User: What is the target?

Expert: It is a peptidase A2 domain-containing protein from candidate division MSBL1, possibly just one domain of it.

User: Here are the starting sequences.

Target: MDYDKDYFSKKPAPFLEVEISDPKSIQTTSEDAILDSGSFISTIPPHIAEELPLTIRGNPIPIYGELKETVYVCLSFLEFSFYKRIALWKLPKGHAVIGRDILNELKVVLDGKNFNFEIIDC

Binder, a 65-residue minibinder: QREEFRRLAEEAFQALMKAAEERGDRRQYRELSSLKDFVLEDMSGFSDEEIFDMIVAGIIRILSQ

Folding the sequences together gives this model.
Amino acid sequence: MDYDKDYFSKKPAPFLEVEISDPKSIQTTSEDAILDSGSFISTIPPHIAEELPLTIRGNPIPIYGELKETVYVCLSFLEFSFYKRIALWKLPKGHAVIGRDILNELKVVLDGKNFNFEIIDC
Amino acid sequence: QREEFRRLAEEAFQALMKAAEERGDRRQYRELSSLKDFVLEDMSGFSDEEIFDMIVAGIIRILSQ
Repeated sequence: MDYDKDYFSKKPAPFLEVEISDPKSIQTTSEDAILDSGSFISTIPPHIAEELPLTIRGNPIPIYGELKETVYVCLSFLEFSFYKRIALWKLPKGHAVIGRDILNELKVVLDGKNFNFEIIDC
Repeated sequence: QREEFRRLAEEAFQALMKAAEERGDRRQYRELSSLKDFVLEDMSGFSDEEIFDMIVAGIIRILSQ
């Protein structure tokens, strides 16, 4: 899978499209997500709450000193589906983040020299 | 009552997963297993009605693909 070569500041990053749904609904929407092992939790942009009925539940969590609401979602990409409680967080480009809560269940090979990556079936 | 619901749900998941395995449908098997683990092992804070809705929605999504 190729990196996104136009990502912020022209430093290519591993992106893929994810499908997002509330666990209680069959309605889905798509968003681009960055693979980010530096993030302890996955996130989706708050505008997704305008497109889907979301289960907002649990105590808000602090991210960089600001409390962020959490939601229960099903995140799907390739042949994987993950049911997780994640944060609503607006990033400058409006993308989602796949953090260690999901990445620790996968084997991912990042080939930064060739600007591609691979997610290996576990 | 919740334990009965949990047991019946687990039996239903195992039957669906067995059928997926017999068809060689690894994607469906994995997705059913992920949904099962979520709704049966992490039920704290959800009502039985919410858990039932999650099961129905999840199974529809998984079987419609």

What is the site like?

Expert: The target offers Tyr72, Ser81 and Tyr83 on strands, with Pro23 to Ile26, Arg57, Glu79 and Asp121 in loops. The binder meets them with its second and third helices and the connecting loop. Every structure and outcome here is a computed prediction, with no binding measurements behind it.

User: Each mutant is compared with the working design, the best so far. How would you describe the impact of Phe46Leu on binding?

Expert: Negative, by prediction. Phe46, in the binder's loop, rests against target Arg57 and Tyr72. With leucine, no reliable binding arrangement emerges, perhaps because those flat side chains favor an aromatic partner.

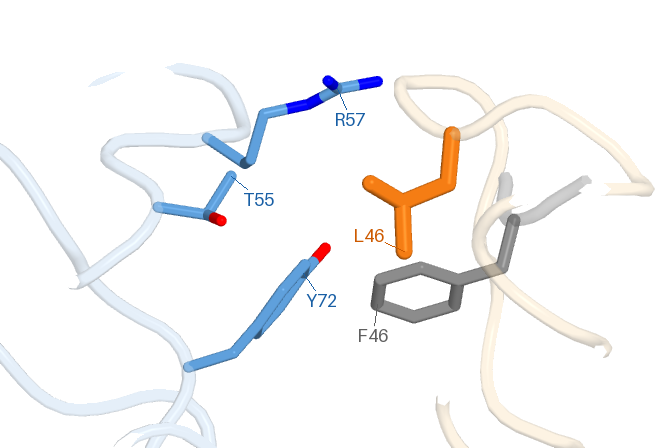
Phe46Leu beside target Thr55, Arg57 and Tyr72, with the old side chain gray, the new one orange and the target blue. Throughout, dashed lines are the polar contacts of just the one model drawn; the text follows the consensus of the predictions, so the two can differ.

User: Does Gly45Glu raise, lower or preserve binding?

Expert: It raises predicted binding. This loop position keeps its backbone hydrogen bond to target Arg57, and glutamate adds one to the backbone of target Gly58, probably anchoring the loop. Binder Arg61 also picks up target Ser21 and Cys74. This mutant becomes the working design.

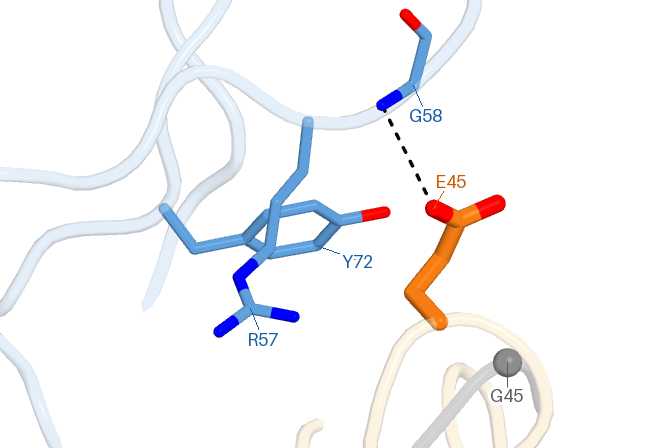
Gly45Glu with target Arg57, Gly58 and Tyr72.

User: Verdict on Leu35Gln?

Expert: Detrimental, as modelled. Both side chains lie against target Tyr83 from the second helix, but a polar amide may suit that ring less than leucine does. Leu35 stays.

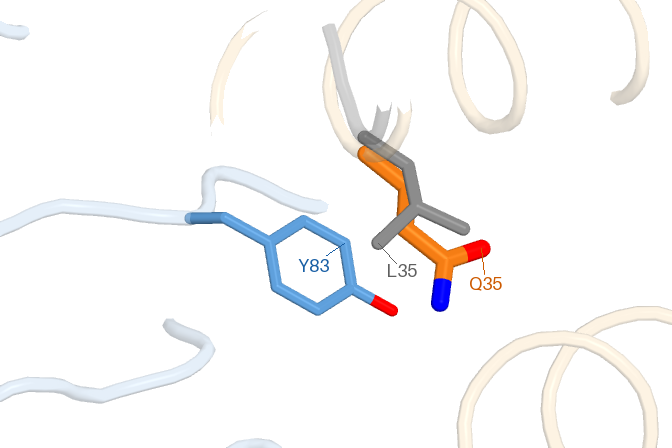
Leu35Gln with target Tyr83.

User: Can Met54Ile be regarded as beneficial?

Expert: No, it is predicted to be inconsequential. Either hydrophobic residue on the third helix covers target Pro23 and Lys24. A salt bridge appears between binder Arg26 and target Asp121 without a clear benefit, so Met54 remains.

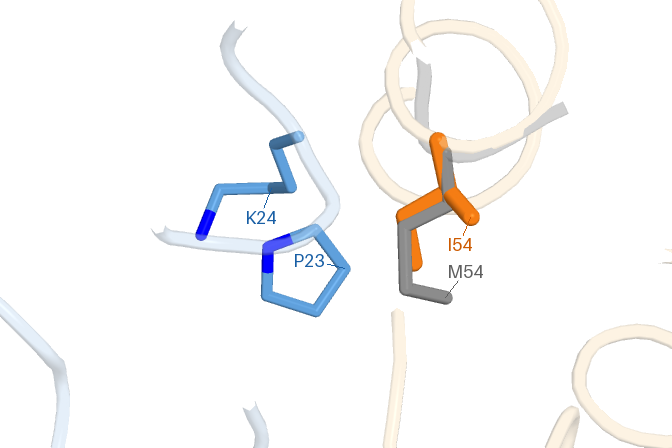
Met54Ile with target Pro23 and Lys24.

User: Does Glu50Leu weaken the interaction?

Expert: Yes, the predicted weakening is large. Glu50, on the third helix, touches target Lys24 and forms a salt bridge with target Arg57. Leucine cannot pair with either positive charge, which may be why the mutant has no dependable placement.

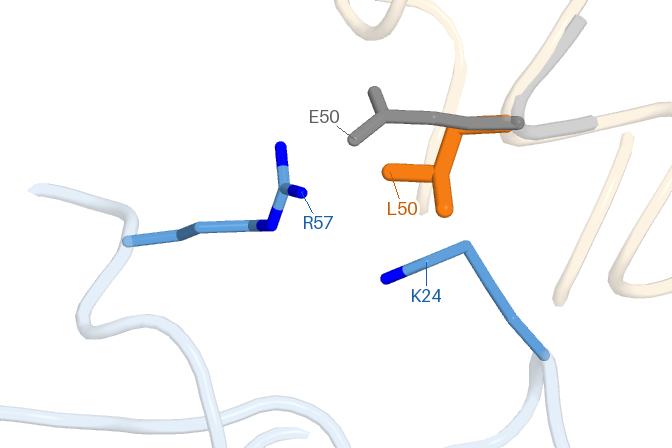
Glu50Leu overlaid on the earlier design's pose, with target Lys24 and Arg57.

User: How would you describe the impact of Ile62Arg?

Expert: Strongly negative in the prediction. Ile62, on the third helix, only grazes target Tyr83, yet arginine leaves the complex uncertain. So little contact doesn't explain this; the charge might disturb the binder's own hydrophobic packing.

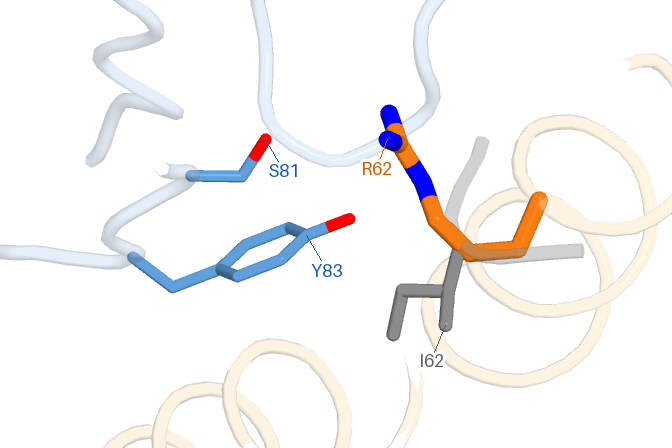
Ile62Arg with target Ser81 and Tyr83.

User: Indicate whether Phe38His raises, lowers or preserves binding.

Expert: It lowers computed binding. From the second helix, Phe38 spans target Pro23, Tyr72 and Tyr83. Histidine keeps only Tyr83, suggesting it is too small and polar to fill this patch. Phe38 stays.

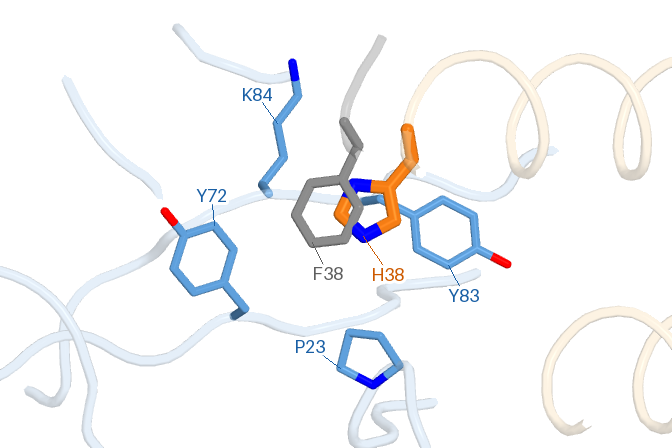
Phe38His with target Pro23, Tyr72, Tyr83 and Lys84.

User: Verdict on Phe46Leu, now alongside Glu45?

Expert: Highly detrimental, by prediction. Phenylalanine still lies against target Arg57 and Tyr72, and leucine again gives no trustworthy complex. The neighboring glutamate apparently cannot make up for the missing ring.

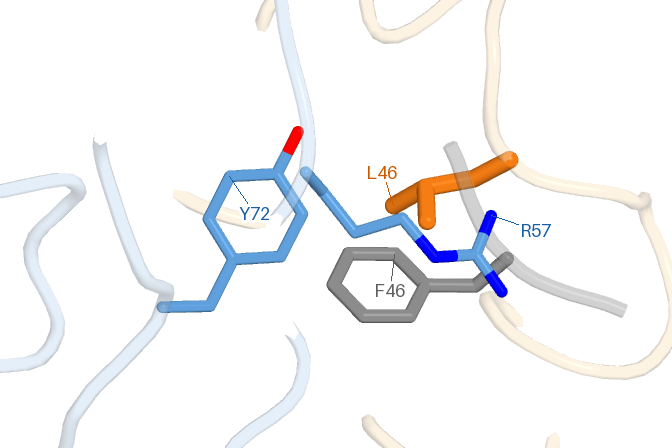
Phe46Leu with target Arg57 and Tyr72.

User: Can Ala57Leu be regarded as beneficial?

Expert: No, it is modelled as detrimental. This third-helix alanine touches target Lys24 and Ser25, and leucine also reaches target Ile26. However, binder Asp53 loses Lys24 and binder Arg61 loses its hydrogen bond to target Tyr83. Despite gains elsewhere, the bulk may unseat the helix.

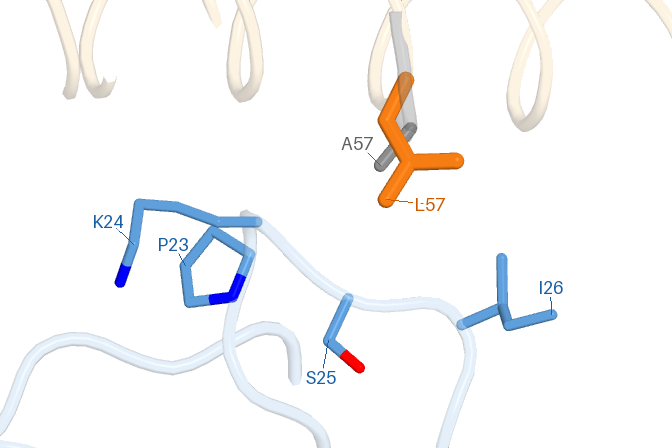
Ala57Leu with target Pro23, Lys24, Ser25 and Ile26.

User: Does Phe38Met weaken the interaction?

Expert: No, the predicted interaction tightens greatly. Methionine retains target Pro23, Tyr72 and Tyr83, while binder Ser34 gains packing against Tyr83 and a hydrogen bond to its backbone. Nonpolar, unlike histidine, and more flexible than phenylalanine, it may let the helix settle better. The working design now carries Glu45 and Met38.

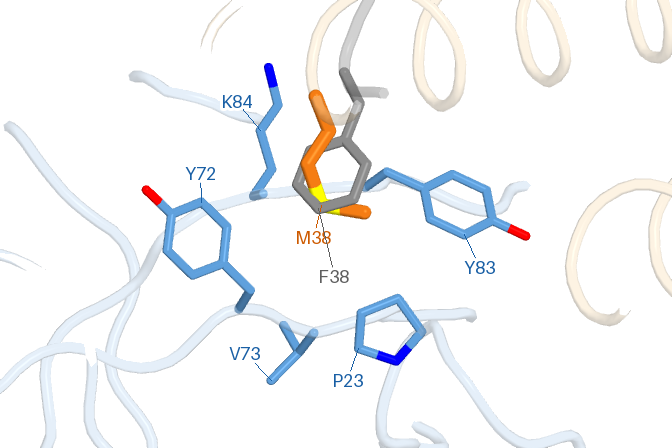
Phe38Met with target Pro23, Tyr72, Val73, Tyr83 and Lys84.

User: How would you describe the impact of Ser34His?

Expert: Negative, as computed. Histidine on the second helix touches target Phe82 and Tyr83 and hydrogen-bonds to target Glu105, but gives up serine's bond to the Tyr83 backbone. A small hydroxyl seems to fit that strand better.

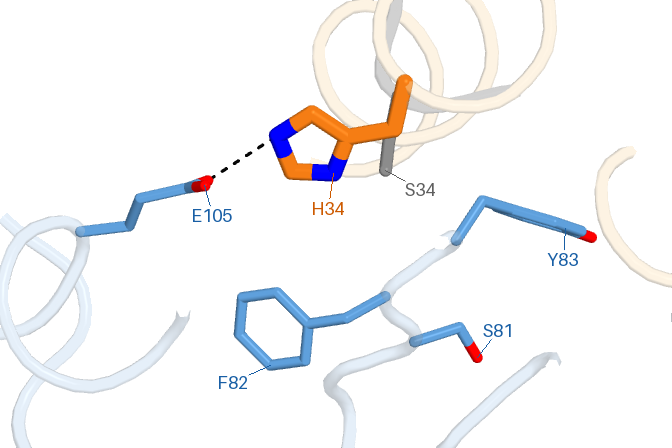
Ser34His with target Ser81, Phe82, Tyr83 and Glu105.

User: Does Asp42Pro raise, lower or preserve binding?

Expert: It sharply lowers predicted binding. Asp42, in the loop, leans on target Tyr72 and hydrogen-bonds to it; proline holds no lasting contact. Binder Glu45, Glu50 and Ala57 lose packing too, so proline's rigid backbone may distort the loop.

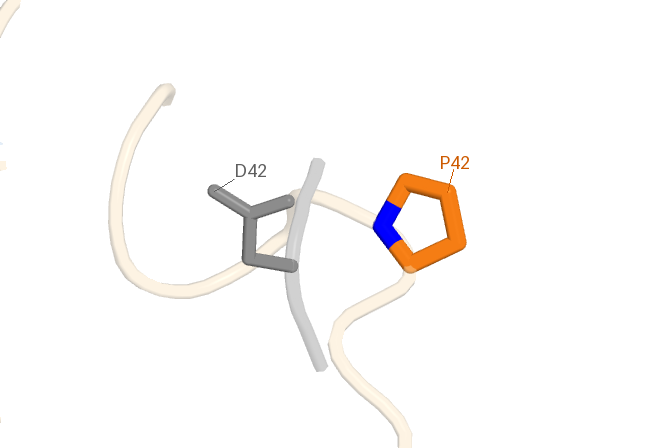
Asp42Pro with the old binder overlaid on the new pose, and no target residue near enough to draw.

User: Verdict on Phe46Lys?

Expert: Very detrimental, as modelled. Lysine merely brushes target Ile56 and Arg57 and leaves Tyr72, while binder Glu45 loses target Gly58 and Tyr72. As with leucine, the missing ring is the likely cause, and a positive charge beside Arg57 may add to it.

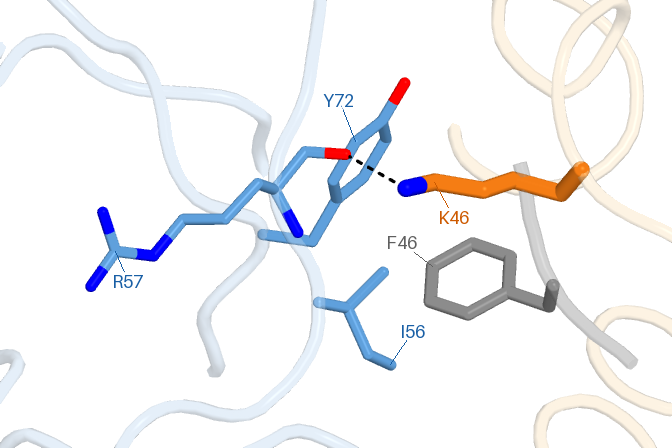
Phe46Lys with target Ile56, Arg57 and Tyr72.

User: Can Glu45Asp be regarded as beneficial?

Expert: No, it is predicted to be detrimental. Both acids contact target Arg57 and Tyr72, but the shorter aspartate hydrogen-bonds to Tyr72 instead of the target's Gly58 backbone. Glycine lacked that Gly58 bond too, so reach seems to matter beyond charge. Glu45 stays.

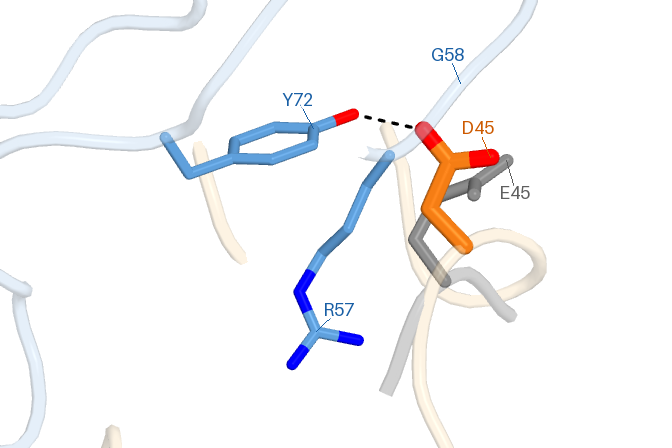
Glu45Asp with target Arg57, Gly58 and Tyr72.

User: Does Met54Ile weaken the interaction with Met38 present?

Expert: No, the computed interaction is essentially unaffected. Isoleucine again covers target Pro23 and Lys24, and contacts shift elsewhere to little net effect. The working design keeps Met54.

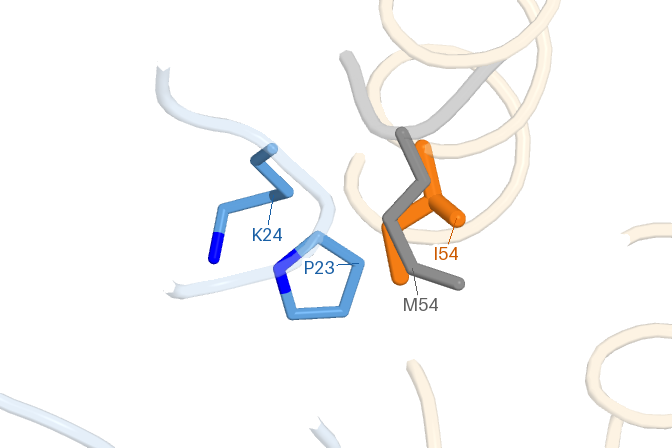
Met54Ile with target Pro23 and Lys24.

User: How would you describe the impact of Leu35Ile?

Expert: Negative, by prediction. Isoleucine still meets target Tyr83, while binder Glu31 moves its hydrogen bond from the target's Ser81 backbone to Tyr83. The contacts give no clear cause. Since glutamine also falls short, leucine's particular shape may matter as well as its hydrophobicity.

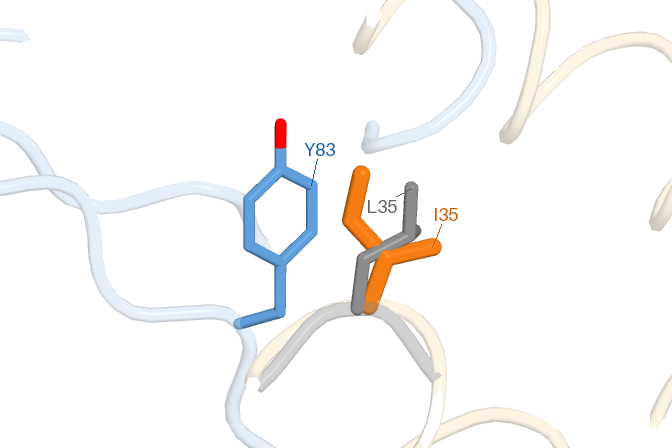
Leu35Ile with target Tyr83.

User: Indicate whether Gly58Ala in the binder raises, lowers or preserves binding.

Expert: It raises modelled binding. Glycine skims target Pro23 and Tyr83, and alanine skims only Tyr83, so direct contact doesn't explain it. Alanine may steady the third helix, being a better helix former. Elsewhere, binder Arg26 gains target Asp121 and Cys122. Ala58 joins the working design.

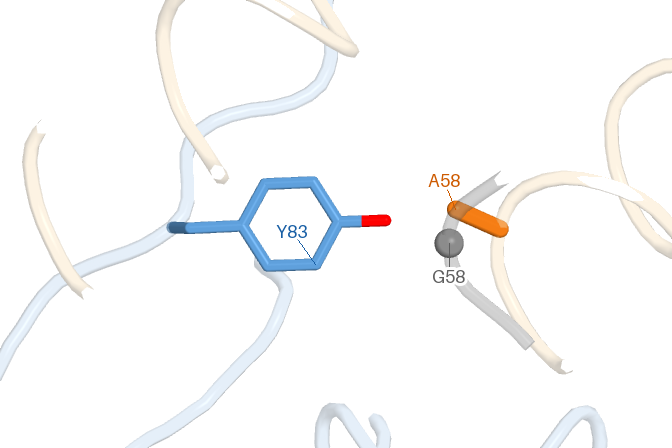
Gly58Ala with target Tyr83.

User: Verdict on Arg26Gln?

Expert: Neutral, as predicted. Arg26, on the second helix, forms a salt bridge with target Asp121 and a hydrogen bond to the target's Cys122 backbone. Glutamine sustains neither, so these links seem dispensable, perhaps because binder Arg30 also pairs with Asp121. Arg26 remains.

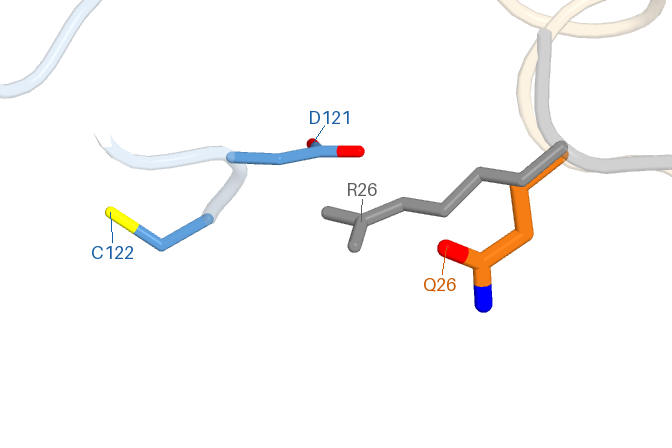
Arg26Gln with target Asp121 and Cys122.

User: Which design is best overall?

Expert: The one combining Gly45Glu, Phe38Met and Gly58Ala. It is predicted to bind far better than the start, with a confidently modelled interface.

Final binder: QREEFRRLAEEAFQALMKAAEERGDRRQYRELSSLKDMVLEDMSEFSDEEIFDMIVAAIIRILSQ

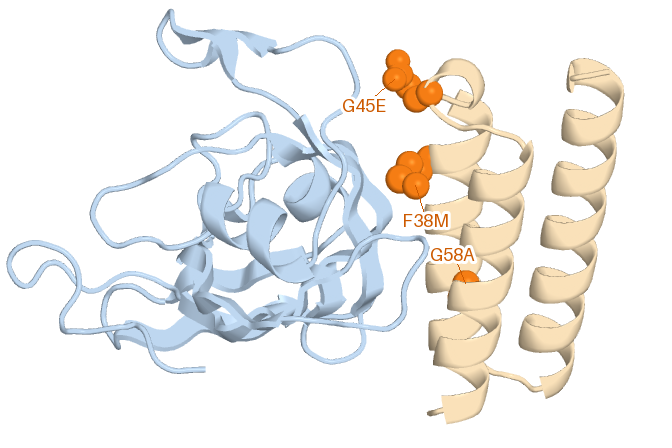
The whole final complex, with the target pale blue, the binder pale orange and side chains that differ from the start as orange spheres.

User: What does this target want from a binder?

Expert: The predictions favor nonpolar cover for target Pro23, Tyr72 and Tyr83, from a flexible methionine at binder position 38 and leucine at 35, with a small serine at 34 bonding to the Tyr83 backbone.

Around target Arg57 and Tyr72, they favor a loop with hydrogen-bonding Asp42, long-reaching Glu45 and aromatic Phe46, followed by Glu50 for the salt bridge. On the binder's third helix, they prefer alanine at 57 and 58 and isoleucine at 62. Binder position 54 accepts methionine or isoleucine, and 26 accepts arginine or glutamine.

They argue against losing the binder's ring at 46 or acid at 50, shortening 45, enlarging 34 or 57, and placing glutamine or isoleucine at 35, histidine at 38, proline at 42 or arginine at 62.